Biochemist: The target is a small ubiquitin-related modifier from Dendrobium, possibly just one domain of it, and the binder is a nanobody.

The target sequence is: MASTSSKQDKGKSKKRKGEEIISLKVKSKDGEGEEIIYRVNATSKINELKKDYSNYQSFPINSIDFFFNGREIRDEDTPEQLKMKDGDEIEALIQ

The starting nanobody is: QVQLQESGGGLVQAGGSLRLSCTTSGRTDSIDEISWFRQAPGEEREFVGAISWSGDSTDYADSVKGRFTISRDNAKNTFYLQMNSLKTEDTAVYYCAAARLGGSGGILAFIYWGQGTQVTVSS

Backbone model:
Amino acid sequence: MASTSSKQDKGKSKKRKGEEIISLKVKSKDGEGEEIIYRVNATSKINELKKDYSNYQSFPINSIDFFFNGREIRDEDTPEQLKMKDGDEIEALIQ
Amino acid sequence: QVQLQESGGGLVQAGGSLRLSCTTSGRTDSIDEISWFRQAPGEEREFVGAISWSGDSTDYADSVKGRFTISRDNAKNTFYLQMNSLKTEDTAVYYCAAARLGGSGGILAFIYWGQGTQVTVSS
Repeated sequence: MASTSSKQDKGKSKKRKGEEIISLKVKSKDGEGEEIIYRVNATSKINELKKDYSNYQSFPINSIDFFFNGREIRDEDTPEQLKMKDGDEIEALIQ
Repeated sequence: QVQLQESGGGLVQAGGSLRLSCTTSGRTDSIDEISWFRQAPGEEREFVGAISWSGDSTDYADSVKGRFTISRDNAKNTFYLQMNSLKTEDTAVYYCAAARLGGSGGILAFIYWGQGTQVTVSS
């Protein structure tokens, strides 16, 4: 019975995925640069945060590696994918 | 450069209310958000709530929703944190912080901080 058809219900007023905002702390391993607290959308790529950190600290982006719980964060990772929670810490290693 | 100064901290009994102020000065043209954070002894700084620079939108941590309200006095470059129904767990040093947009939308970098004001809630 396809006559009631493909028309979707208009219940799409719900909030879009990714509207959760969390606070993340970026802390350098050797104390280079200051700790920075960021508020970020949980679906944003963490690489965008690395770009900001790089620009603020005046380090080349390719000299910075980010780690969460000892594991390197990849360019496409998001806080949601890594199951980060409010208050979590990213460790920055600057070479 | 932006300077932030908190005031209004003190001792208050549980169930009471207190209003904190954050006065901003200096070059504020790059500021997108004013936020309140708090830090209890031995703990990391914790987000409390935020208000956009324009005053049009607010956000609150779950632990304070319904009890705390952030507002802006447009005539004075001053932001307020109204704290109602205070609990002993609200005891902390409260900081106001200013954020700029960090490159792409959706990322706010908190790089300007006040010196903090102590709030102590006694039972």

Where do they meet?

Structural biologist: Nothing here is measured; structures and effects on binding are all computed predictions. The site spans a target strand carrying I37, Y38 and R39, and a helix carrying E48, D52 and Y56. The binder's CDR3 loop pairs backbone to backbone with that strand, while binder E33 and D59 form salt bridges with R39. Numbering is sequential along each chain, without an antibody scheme.

Biochemist: Binder A50, in CDR2, grazes target R39, and L108, in CDR3, shares a backbone hydrogen bond with it. With A50Q+L108Y, would the binder hold on more firmly?

Structural biologist: No, far less firmly, the prediction says. The variant has no reliable placement on the target. Larger side chains may crowd R39, but neither change can be blamed alone.

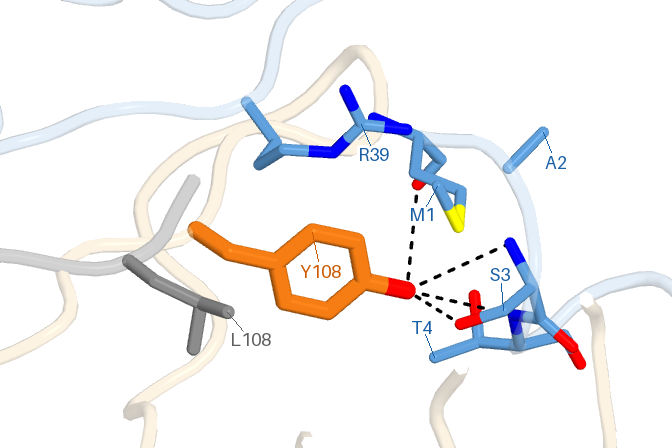
Binder L108Y with target R39 and M1 to T4, showing the old side chain in gray, the new in orange and target residues in blue. These views use one predicted model apiece and draw its polar contacts as dashes; a bond that most other predictions lack is treated as absent in the text.

Biochemist: Binder D59, in CDR2, pairs with target R39, and G103, in CDR3, brushes target D52. Is D59W+G103E expected to increase affinity?

Structural biologist: No, a decrease is expected, and the pose is uncertain. Tryptophan cannot keep the salt bridge, and glutamate might repel D52; either could contribute.

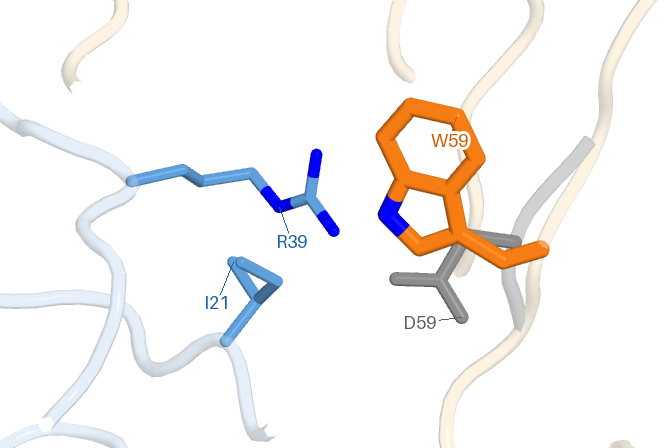
Binder D59W laid onto the earlier pose, with target I21 and R39.

Biochemist: Binder I111, in CDR3, rests against target Y56. How does I111A affect affinity?

Structural biologist: Predicted affinity falls sharply, with no dependable pose. Alanine is probably too short to cover the tyrosine ring, suggesting that this hydrophobic contact anchors the loop.

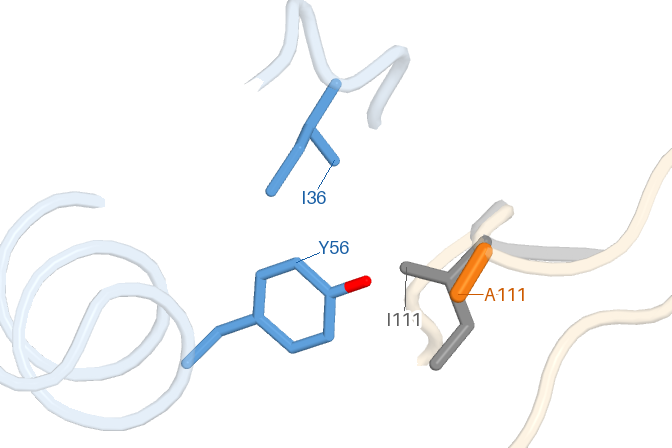
Binder I111A laid onto the earlier pose, with target I36 and Y56.

Biochemist: Binder F110, in CDR3, bonds to the backbone of target I37 and lies against I37 and R39, which A50 skims. Should I expect A50G+F110L to leave binding intact or change it?

Structural biologist: Expect a change for the better, making this the current lead. The pose shifts, and L110 keeps the old contacts while adding target Y38; G50 has no stable contact. Leucine may fit the strand better than a rigid ring, though this variant cannot separate the changes.

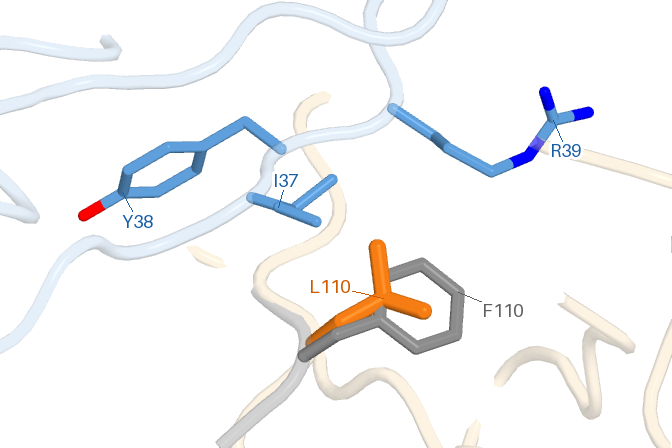
Binder F110L with target I37, Y38 and R39.

Biochemist: Binder S104, in CDR3, hydrogen-bonds to target E48. Does S104N bind better or worse than the current lead?

Structural biologist: Neither; predicted binding is about equal, so serine stays. Asparagine keeps the bond and leans on E48, and binder I107 reaches target D52. Extra contacts need not bring a net gain.

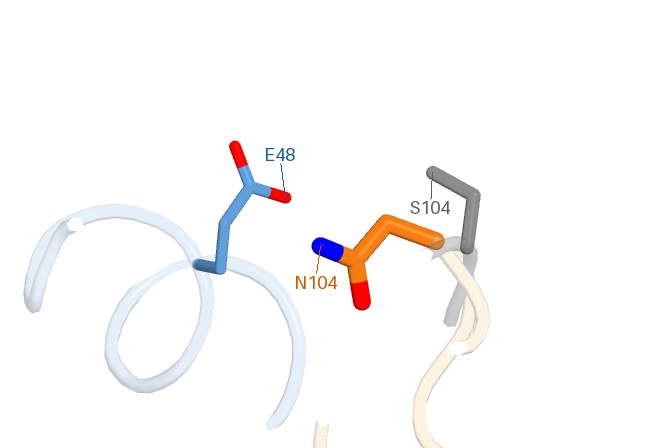
Binder S104N with target E48, the old binder laid onto the new pose.

Biochemist: Binder G102, in CDR3, lightly touches target E48 and D52, and L108 bonds to the backbone of target R39. Would G102L+L108E give a firmer hold?

Structural biologist: No, the modelled hold is about as firm, and neither change is kept. In a shifted pose, L102 meets target Y38 and D52, and E108 adds a salt bridge to R39. But binder E33 loses its bridge to R39, and S104 its bond to E48, so gains and losses may cancel.

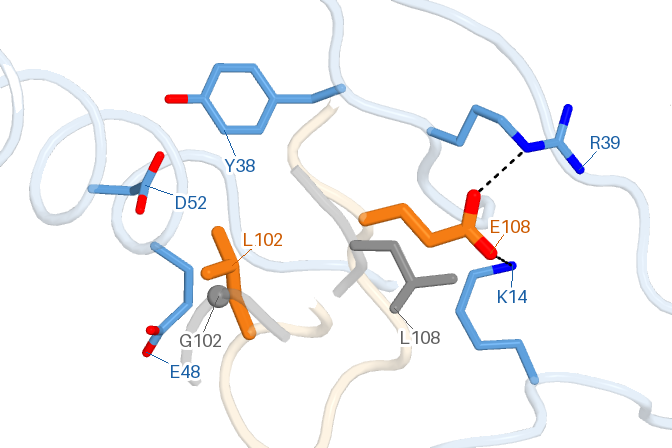
Binder G102L+L108E with target Y38, R39, E48 and D52, the old binder laid onto the new pose.

Biochemist: Binder S35, in CDR1, just reaches target R39. Is S35R expected to raise affinity?

Structural biologist: No, a large drop is expected, and no trustworthy pose emerges. A bulky positive side chain plausibly both crowds and repels R39.

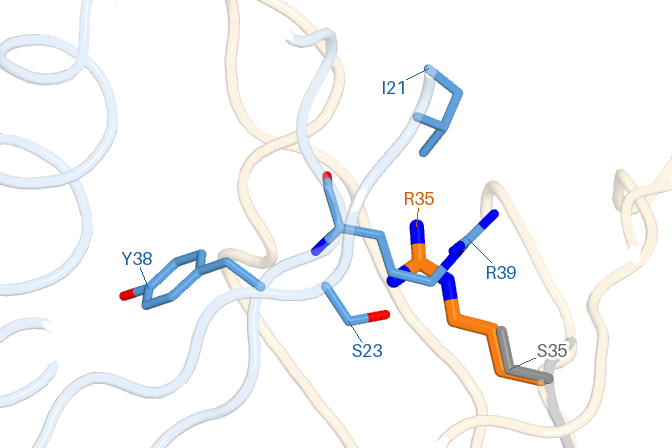
Binder S35R laid onto the earlier pose, with target I21, S23, Y38 and R39.

Biochemist: Binder G106, in CDR3, skims target R39, V40 and N41, while L108 pairs with the R39 backbone. Evaluate G106R+L108I.

Structural biologist: Computed affinity decreases greatly. R106 bonds to the N41 backbone but sits near the like charge of target R16; I108 keeps its bond and contacts target S13 and R39. The pose moves, binder E33 and D59 lose their salt bridges, and framework F37 leaves target I37. Repulsion or an altered loop shape could be responsible.

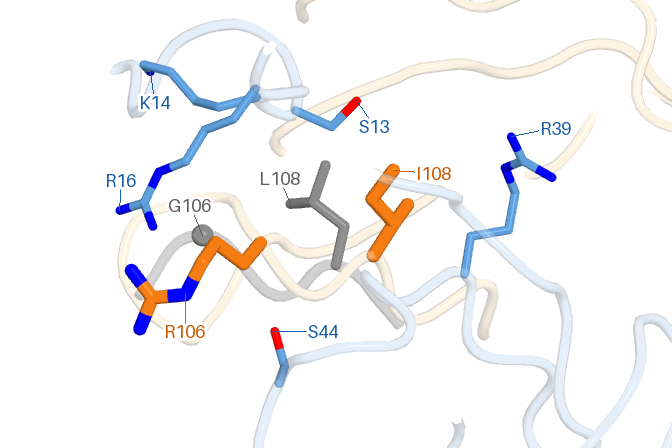
Binder G106R+L108I with target S13, R16 and R39, the old binder laid onto the new pose.

Biochemist: Binder G102 grazes target E48 and D52, and the backbone of nearby G105 bonds to target S44. Should G102K+G105L leave binding intact?

Structural biologist: No, it is predicted to become much worse, with no settled pose. Lysine looks suited to those acids, but replacing both glycines may add too much bulk or restrict the loop's turn.

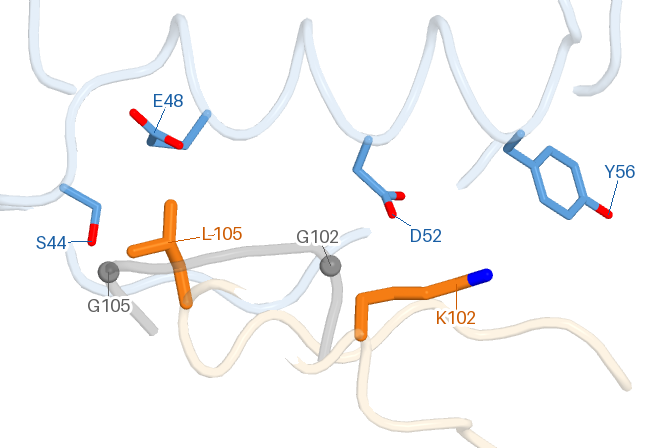
Binder G102K+G105L with target S44, E48, D52 and Y56.

Biochemist: Binder G50 makes no lasting target contact. Is binding better or worse with the reversion G50A?

Structural biologist: Far better in the prediction, and this becomes the current lead. Alanine only brushes target R39, so contacts hardly explain the gain; its methyl group may steady the binder locally. Only F110L now differs from the start, so leucine earns the credit for the earlier improvement.

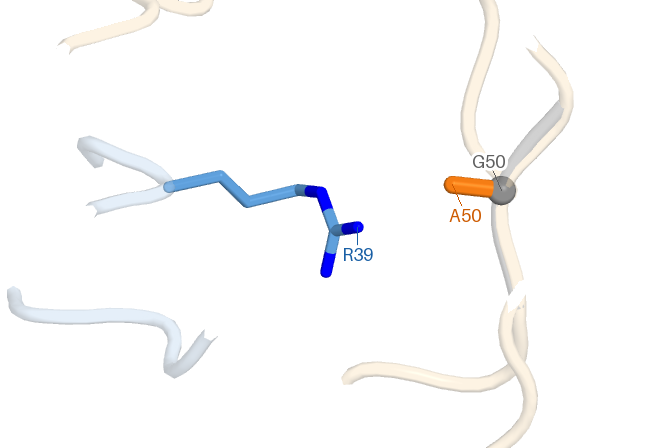
Binder G50A with target R39, the old binder laid onto the new pose.

Biochemist: Binder L108 still pairs with the backbone of target R39. Would L108I alone hold more firmly?

Structural biologist: No, the predicted hold is far weaker. The backbone bond survives, while binder F37 loses contact with target S23. That seems little for such a drop; perhaps branching next to the backbone fits poorly here.

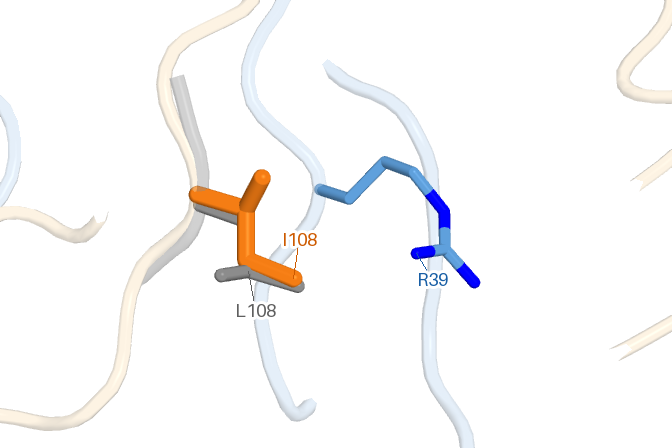
Binder L108I with target R39.

Biochemist: Binder D59 forms its salt bridge with target R39. Is D59L expected to increase affinity?

Structural biologist: No, a steep decrease is expected. The pose shifts, and leucine makes only glancing contact with target I21 and R39. Leucine is roughly aspartate's shape, so the lost charge is the likely cause.

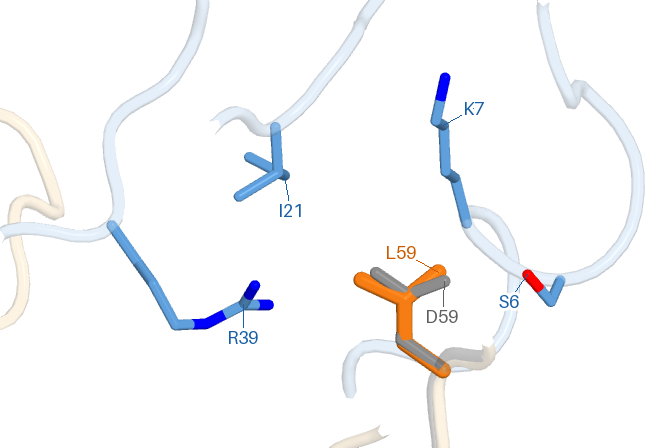
Binder D59L with target I21 and R39, the old binder laid onto the new pose.

Biochemist: Binder E33, in CDR1, lies along target R39 and pairs with its charge, while S104 bonds to target E48. What is the effect of E33D+S104H?

Structural biologist: Modelled affinity drops a long way. D33 keeps the salt bridge without the packing, H104 scarcely reaches E48, and binder L110 loses target Y38. The shorter acid, the missing hydrogen bond or both may matter.

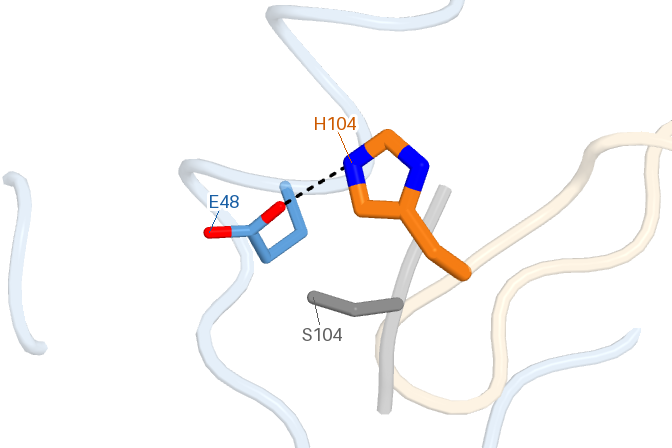
Binder S104H with target E48.

Biochemist: Binder G102 has only faint contact with target E48 and D52. Should I expect G102N to change binding?

Structural biologist: Yes, expect a change for the worse. Asparagine hydrogen-bonds to D52, and binder L108 settles against target R39, so the contacts don't explain it. The loop may prefer glycine's flexibility, although leucine was tolerated here alongside L108E.

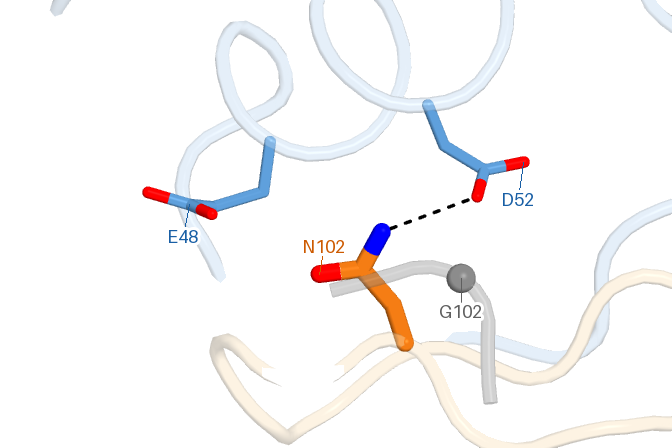
Binder G102N with target E48 and D52, the old binder laid onto the new pose.

Biochemist: In the current lead, binder G105 has no persistent target contact. Does G105S bind better or worse?

Structural biologist: Better, by prediction, so it becomes the current lead. The S105 backbone hydrogen-bonds to target S44, and binder I107 also meets S44. Glycine made that bond in an earlier lead, so serine may simply favor the loop shape that allows it.

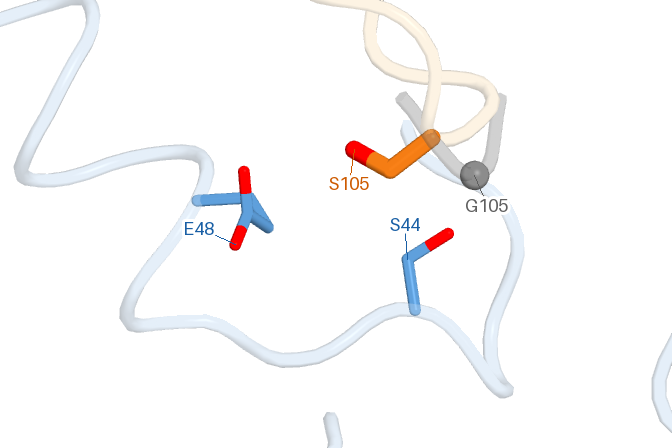
Binder G105S with target S44 and E48, the old binder laid onto the new pose.

Biochemist: Binder A50 sits just within reach of target R39. Would A50Y tighten the hold?

Structural biologist: No, the computed hold loosens. Tyrosine presses against R39, but the pose shifts and binder D59 loses its salt bridge. The ring probably displaces a more valuable interaction than it supplies.

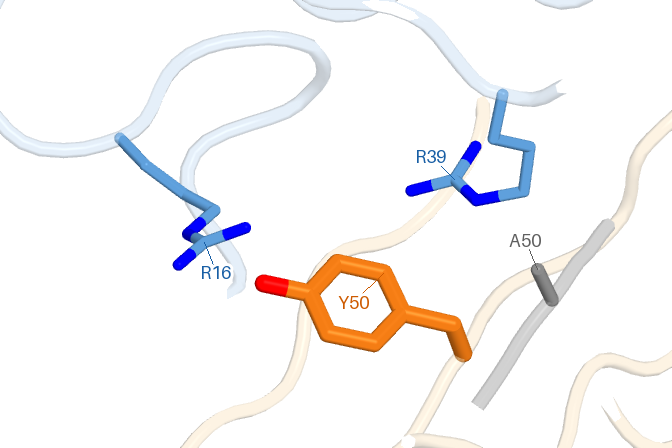
Binder A50Y with target R16 and R39.

Biochemist: Binder L108 shares its backbone hydrogen bond with target R39. Is L108P expected to improve affinity?

Structural biologist: No, a large decrease is expected, with no convincing pose. Proline lacks a backbone amide hydrogen and constrains the chain, which would likely disrupt strand pairing.

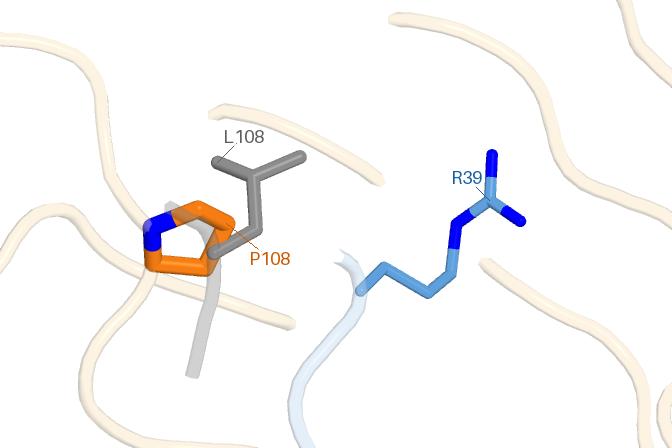
Binder L108P laid onto the earlier pose, with target R39.

Biochemist: Which design comes out best overall?

Structural biologist: The one carrying F110L+G105S, with alanine back at position 50. It is predicted to bind far better than the start, and its interface is modelled with confidence.

Its sequence is: QVQLQESGGGLVQAGGSLRLSCTTSGRTDSIDEISWFRQAPGEEREFVGAISWSGDSTDYADSVKGRFTISRDNAKNTFYLQMNSLKTEDTAVYYCAAARLGGSSGILALIYWGQGTQVTVSS

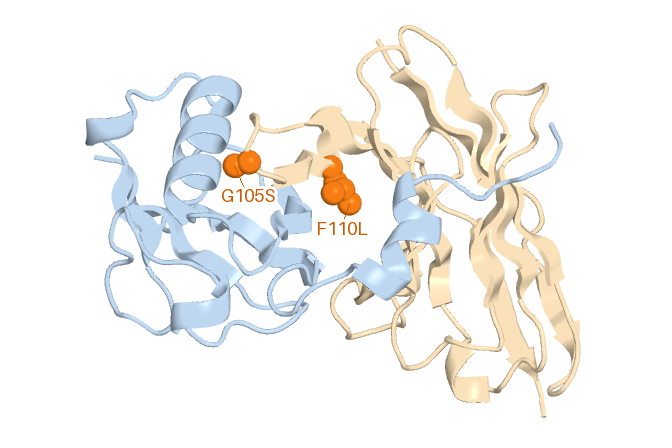
The whole final complex, with the target pale blue, the binder pale orange and the side chains that differ from the start as orange spheres.

Biochemist: So what does this target want from a binder?

Structural biologist: The predictions favor a CDR3 that pairs with the target's strand, through the backbones of binder G106, L108 and L110 against target N41, R39 and I37. Hydrophobic side chains surround that pairing: binder I107 and A109 on target Y38, I111 on target Y56, and framework F37 and W113 on target I37. Leucine is preferred to phenylalanine at 110, and serine to glycine at 105.

They also favor acids at binder 33 and 59 around target R39, with a small alanine at 50 and serine at 35. Salt bridges from binder E44 to target K25 and from binder R100 to target D52 persist, though no variant changes those residues.

They disfavor removing the charge at binder 59, adding arginine at 35, putting glycine or tyrosine at 50, shortening I111 to alanine, and placing proline or isoleucine at 108. No replacement of the glycines at 102, 103 or 106 brings a predicted gain, though most come paired with another change. Overall, the predictions favor preserving the strand pairing and the acids around target R39 over adding bulk for extra contact.